# Mutating a minibinder against an EthD domain-containing protein

The target was a bacterial EthD domain-containing protein.

Target sequence: MFTMMTVIRKKPEITTEDFRRFMEFDYGPTYVGLPETREYIQHYLSDVMTDGAELPIDAIVKISFDSKEEMMKALQADSYKKAAKMREEFMRETSVGIHSAVVDKTLRLV

Starting binder sequence: VSIAEIIELLQRANELIRDGSDAGRDEGIRLLEEARDLLEQGDPDTQRRGRRFRELIDEYLEER

The two are predicted to dock like this:
Amino acid sequence: MFTMMTVIRKKPEITTEDFRRFMEFDYGPTYVGLPETREYIQHYLSDVMTDGAELPIDAIVKISFDSKEEMMKALQADSYKKAAKMREEFMRETSVGIHSAVVDKTLRLV
Amino acid sequence: VSIAEIIELLQRANELIRDGSDAGRDEGIRLLEEARDLLEQGDPDTQRRGRRFRELIDEYLEER
Repeated sequence: MFTMMTVIRKKPEITTEDFRRFMEFDYGPTYVGLPETREYIQHYLSDVMTDGAELPIDAIVKISFDSKEEMMKALQADSYKKAAKMREEFMRETSVGIHSAVVDKTLRLV
Repeated sequence: VSIAEIIELLQRANELIRDGSDAGRDEGIRLLEEARDLLEQGDPDTQRRGRRFRELIDEYLEER
């Protein structure tokens, strides 16, 4: 299982309502439609509970594939390339907005 | 009808709703209803992959 977590910050001019509708009906379905996708979970976030925290995070997304090779195959799809362009409209740039990382270990303690 | 074709309907519907016109919203809602019907009528694989989208469509339409 090859798993990635992605932190997403929306552009400030986009409302939370519009952002979530985009994620639910445009962006998320793209990944669910890829044959290689094994798991796809969106967490929508509000309320910063840490004093002095950086800019709020609007969503955290988990996606899983059978392997890194299957993920690479999935990213060749034209539907994924369309999704990548949609990021530019709704999400802050990579340097301050979207950030993806590979999950090396998942430990469930309860 | 495949899950990919149904997903295209979802994306088109949202595009129309996001446009903000009354006509766009009416057409977008109609496409959401069509997508929901196709998900319900789909083969078992389509129904399994699209179950959460059907539920999301229902929730969206109920809030209106």

All structures and binding outcomes here were predicted from computed target–binder complexes, not measured.

## 1. R18K, R49L

In the starting binder, R18 on helix 1 formed a salt bridge with target D26 and lay against F90. R49 on helix 3 hydrogen-bonded to the target backbone at V32 and L34. Predicted affinity fell, and the start remained the current lead. No reliable pose emerged, though a leucine side chain could not have supplied those hydrogen bonds.

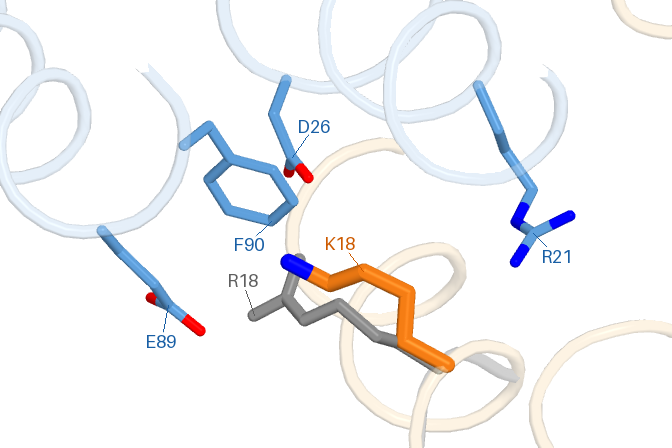
R18K laid onto the earlier pose near target D26 and F90, with the old side chain gray, the new one orange and target residues blue. Only one of the repeated predictions is pictured each time, with dashes for its possible hydrogen bonds; the text goes by what most predictions agree on, which may be fewer bonds.

## 2. E8D, Q11H, F53L

Binder E8 had no persistent contact, Q11 hydrogen-bonded to target T30 and the D26 backbone, and F53 covered target P29 and V32. Predicted binding was stronger, making this design the current lead. H11 kept the hydrogen bonds and added packing against T30, L53 retained P29, and D8 stayed clear of the target. Binder R49 also reached the target T37 backbone. No mutation could be credited individually.

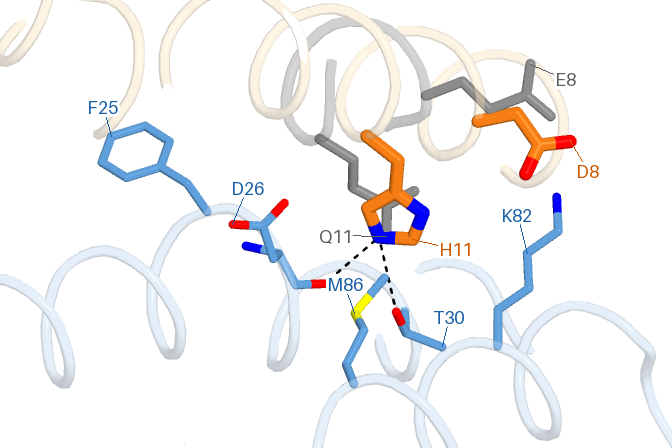
Q11H and E8D, with target D26 and T30.

## 3. R18H, R49K

Binder R18 paired with target D26, while R49 bonded to the target backbone at V32, L34 and T37. The mutations were predicted to weaken binding. The pose was uncertain, but lysine may have been unable to span the backbone sites reached by arginine's broad guanidinium group.

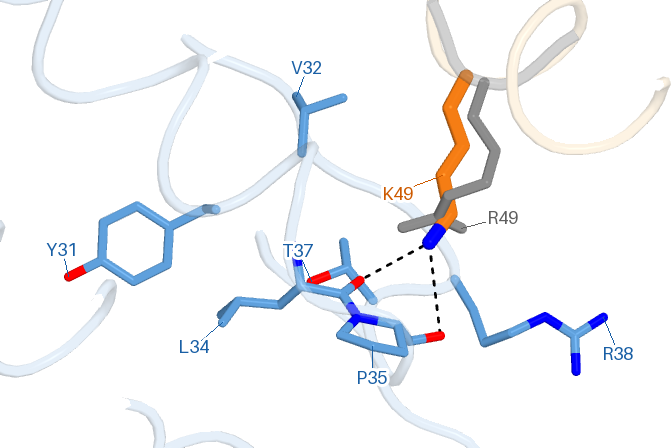
R49K, with target V32, L34, T37 and R38.

## 4. R49Y, L56Y

This design replaced the same backbone-binding arginine along with binder L56, which rested on target E24 and F25. Predicted affinity fell sharply. No dependable complex was obtained, so lost hydrogen bonds and crowding by the aromatic rings remained only possible causes.

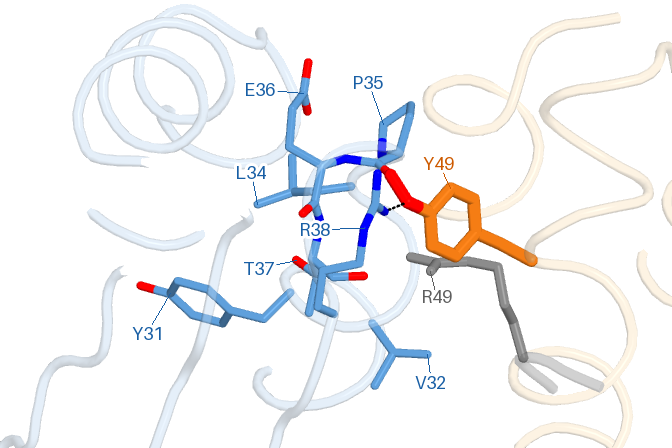
R49Y, with target V32, L34 and T37.

## 5. H11K, N14R, L53Y

Binder H11 bonded to target D26 and T30, N14 lay against target F25 and D26, and L53 touched target P29. The combination was computed to be unfavorable. Its placement was unresolved, although R14 may have brought positive charge too near target R21.

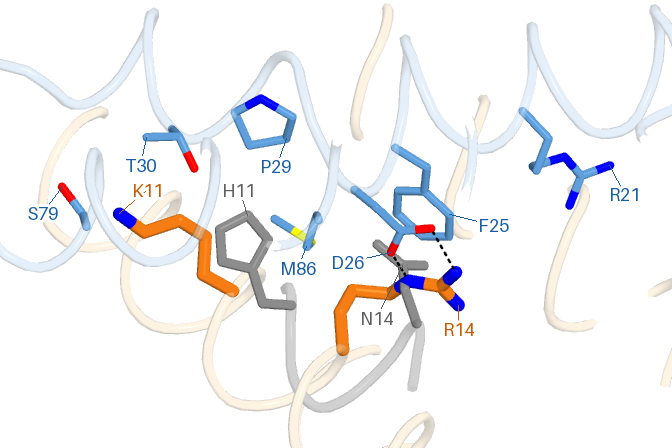
H11K and N14R, with target R21, F25, D26 and T30.

## 6. H11Q, L56P

Binder H11 still engaged target D26 and T30, and L56 sat against target E24 and F25. Predicted affinity rose, and this design became the current lead. Q11 preserved the hydrogen bonds and P56 the packing. Binder L10 gained contact with target F25, and N14 and I17 with target R21, while the salt bridge from R18 to target D26 disappeared. Proline usually disrupts helices, but here it may have adjusted the fit of helix 3.

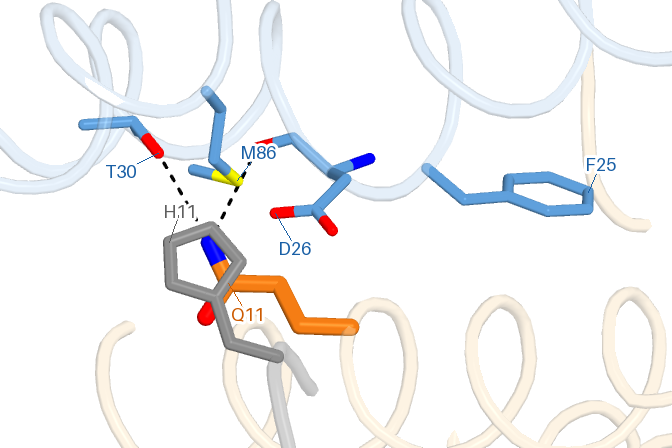
H11Q, with target D26 and T30.

## 7. L10V, I17F

On helix 1, L10 contacted target F25 and P29, and I17 leaned on target R21. Predicted binding was essentially unchanged, and neither mutation was kept. The shorter V10 retained only F25, while F17 merely grazed R21 and F25. New contacts, including binder I7 with target V32, may have offset the losses.

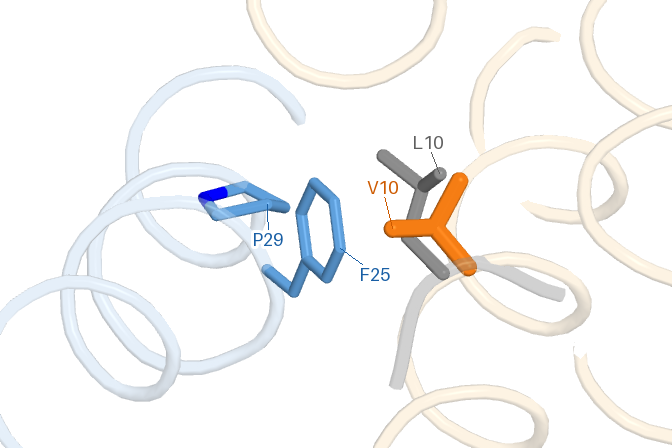
L10V, with target F25 and P29.

## 8. I3L

Binder I3, near the start of helix 1, made no lasting target contact. The mutation was predicted to strengthen binding and joined the current lead. L3 brushed target V32 and G33, and binder R49 gained a hydrogen bond to the G33 backbone. These small changes did not clearly explain the gain.

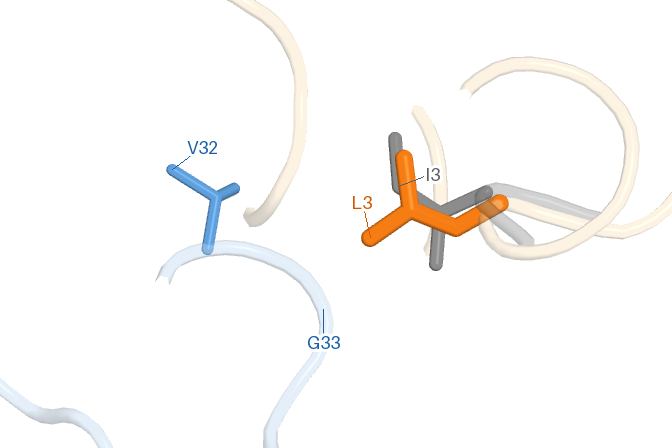
I3L, with target V32 and G33.

## 9. I57R

I57 on helix 3 had only glancing contact with target F25. Predicted binding was much weaker, with no trustworthy pose. So light a contact hardly explained the loss. The isoleucine may have supported the binder's own hydrophobic core, where a charge would be costly.

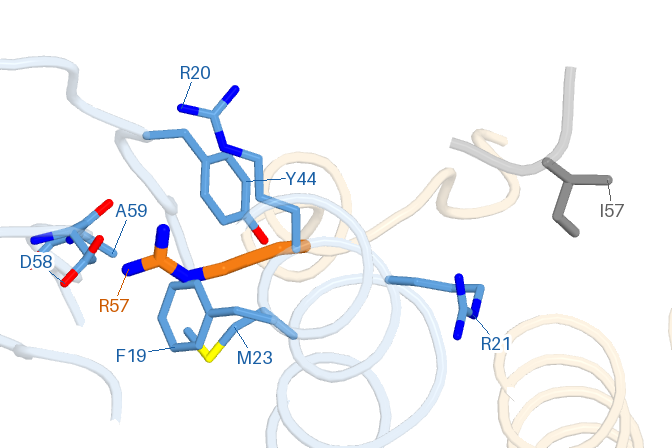
I57R laid onto the earlier pose, with target R20, R21 and M23.

## 10. L3E, R49W, L53N

Binder L3 skimmed target V32 and G33, R49 bonded to the G33 backbone, and L53 packed against target P29 and V32. Together the mutations were computed to be highly unfavorable. The complex could not be modeled reliably. Polar groups beside a nonpolar patch and removal of the arginine were both plausible causes.

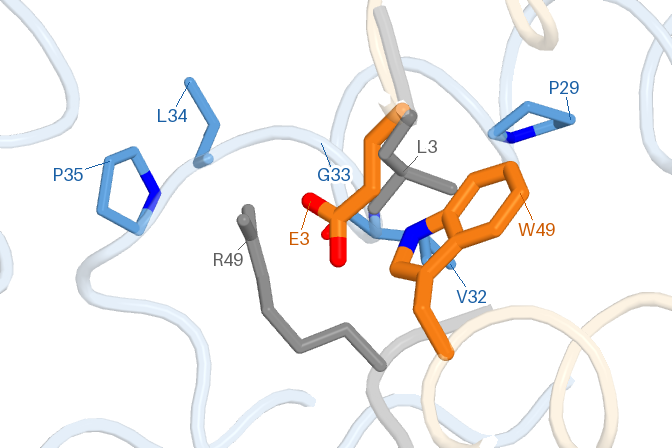
L3E and R49W laid onto the earlier pose, with target V32, G33 and L34.

## 11. R49M

Only binder R49 changed, the residue hydrogen-bonded to the target G33 backbone. Predicted affinity dropped steeply. M49 made just faint contact with target V32 and T37. Methionine is long and flexible but its side chain donates no hydrogen bonds, suggesting that this site needed arginine's polar tip.

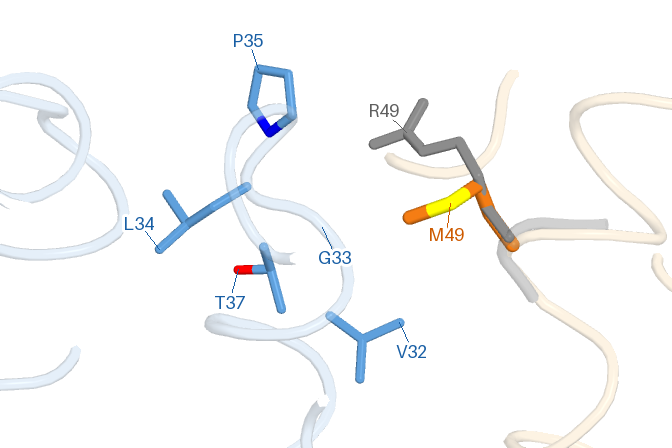
R49M, with target V32, G33 and T37.

## 12. R49K, P56I

Binder R49 held the target G33 backbone, and P56 lay on target E24 and F25. The pair was predicted to weaken binding greatly. I56 kept the same neighbors, but K49 lost the hydrogen bond and sat near the like charge of target R38. Positive charge alone seemed insufficient, though removing the proline may also have contributed.

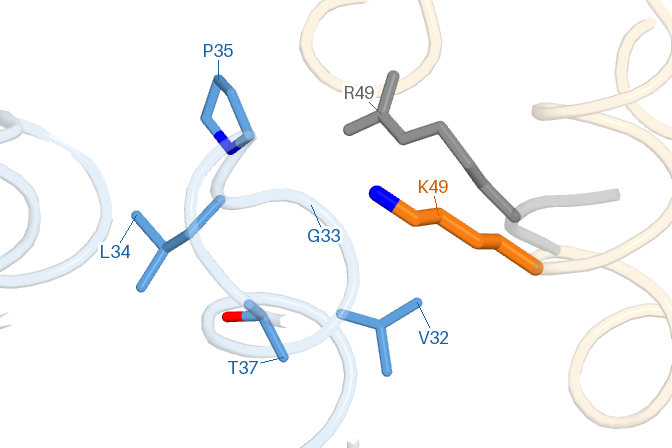
R49K, with target G33, L34 and T37.

## 13. P56M, I57V

These adjacent binder residues faced target F25, with P56 also touching target E24 and I57 making only marginal contact. Predicted binding became far weaker. M56 maintained the packing, V57 had no consistent contact, and binder N14 stopped packing against target R21. The contacts offered little explanation, and a change in helix shape or core packing was possible.

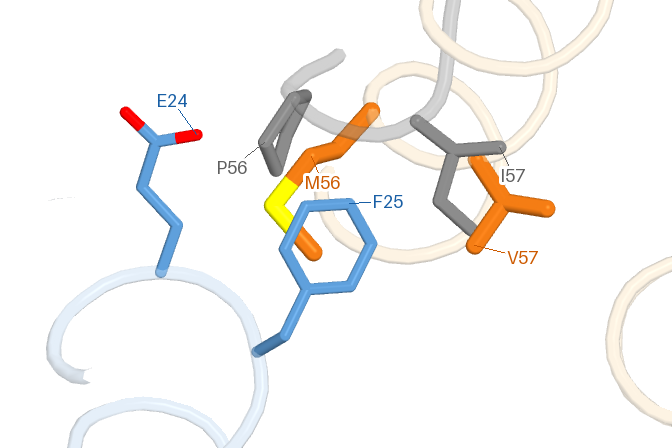
P56M and I57V, with target E24 and F25.

## 14. L10M, N14E

Binder L10 rested on target F25 and P29, while N14 hydrogen-bonded to target R21. The design was computed to be favorable and became the current lead. M10 kept F25. E14 formed a salt bridge with R21 and also packed against target F22, F25 and D26, and binder R49 regained its bonds to the target V32 and L34 backbone. The new charge pair probably outweighed repulsion from D26, although the two mutations were not separated.

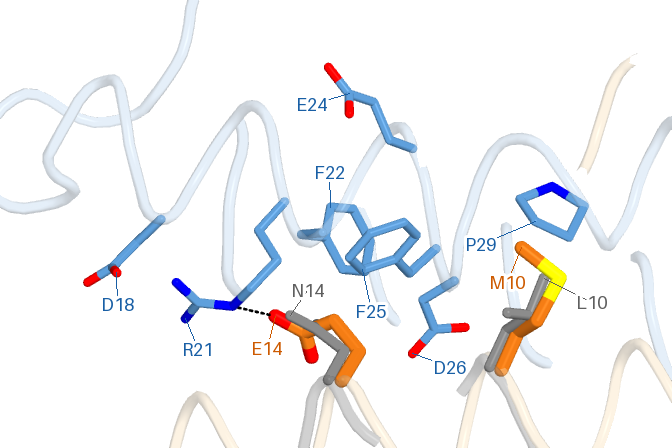
N14E and L10M, with target R21, F22, F25 and D26.

## 15. Q11H

Binder Q11 hydrogen-bonded to target T30 and the D26 backbone. With histidine there, predicted affinity fell. H11 reproduced these contacts, but binder R49 lost its bond to the target L34 backbone. Nothing local explained the decline, which suggested that the gain in design 2 may have come from the accompanying mutations.

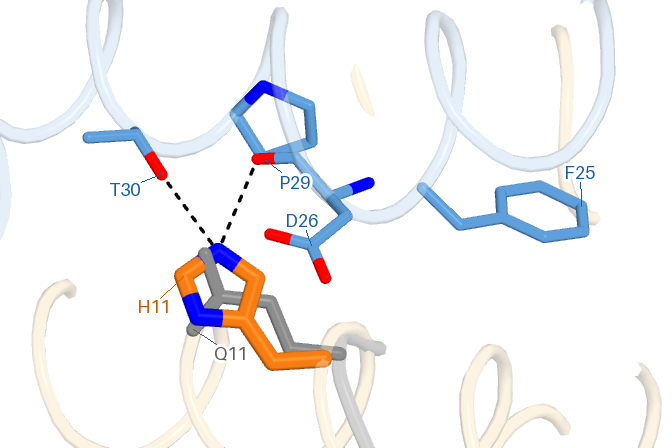
Q11H, with target D26 and T30.

## 16. Q11K

The same glutamine, bridging target D26 and T30, was changed to lysine. Predicted affinity held about level, and the current lead kept Q11. K11 retained the T30 hydrogen bond and packed against both residues, perhaps compensating for the lost bond to the D26 backbone.

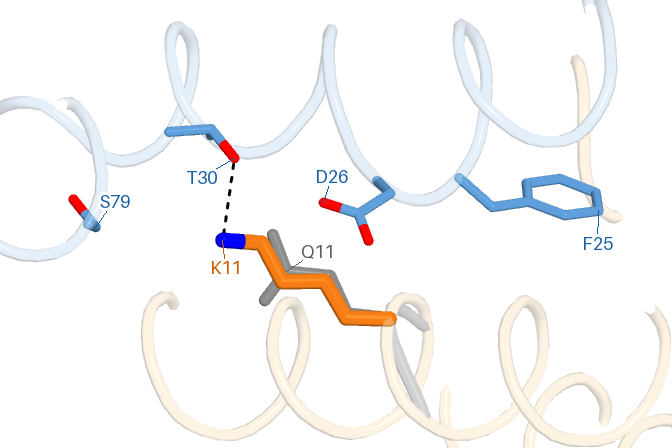
Q11K, with target D26 and T30.

## 17. E14K

Binder E14 paired with target R21 and lay against target F22, F25 and D26. Reversing its charge was predicted to weaken binding severely. K14 formed a salt bridge with D26 but lost R21 and F22, and binder Q11 lost its bond to target T30. Switching partners apparently disturbed the neighboring contacts, supporting the importance of the R21 pairing.

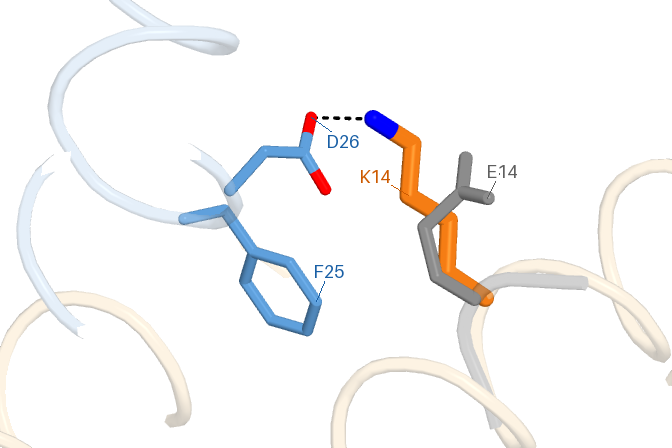
E14K, with target F25 and D26 and the old binder laid onto the new pose.

## What the predictions favor

Design 14 was the best overall, with a confidently modeled interface and far stronger predicted binding than the start. It carried I3L, E8D, L10M, N14E, F53L and L56P.

Final binder sequence: VSLAEIIDLMQRAEELIRDGSDAGRDEGIRLLEEARDLLEQGDPDTQRRGRRLREPIDEYLEER

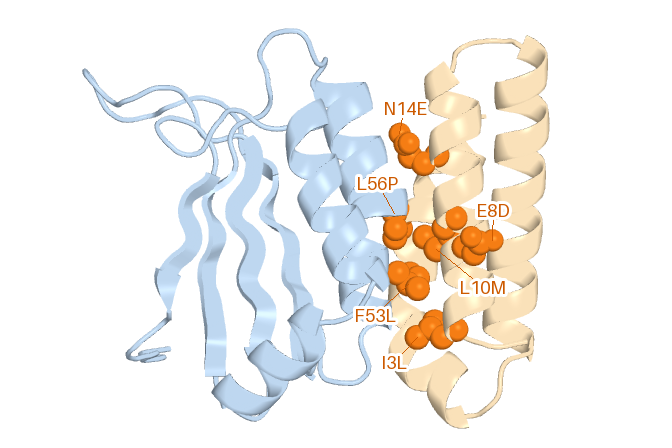
The final complex, with the target pale blue, the binder pale orange and side chains that differ from the start as orange spheres.

The predictions favored a nonpolar surface over target F25, P29 and V32, supplied by binder I7, M10, L32, L53, P56 and Y60. Leucine was preferred to isoleucine at binder position 3, and designs that replaced P56 or I57 all fared much worse, though only I57R was tested alone.

Polar anchors flanked this surface. Binder position 49 called for arginine to hydrogen-bond to the target backbone from V32 to L34, and every design lacking it had weaker predicted binding. Position 14 favored glutamate facing target R21. Position 11 suited a flexible hydrogen-bond donor beside target D26 and T30, with glutamine and lysine about equal and histidine behind. The changes to avoid were replacing R49, even with lysine, and placing positive charge at binder positions 14 or 57.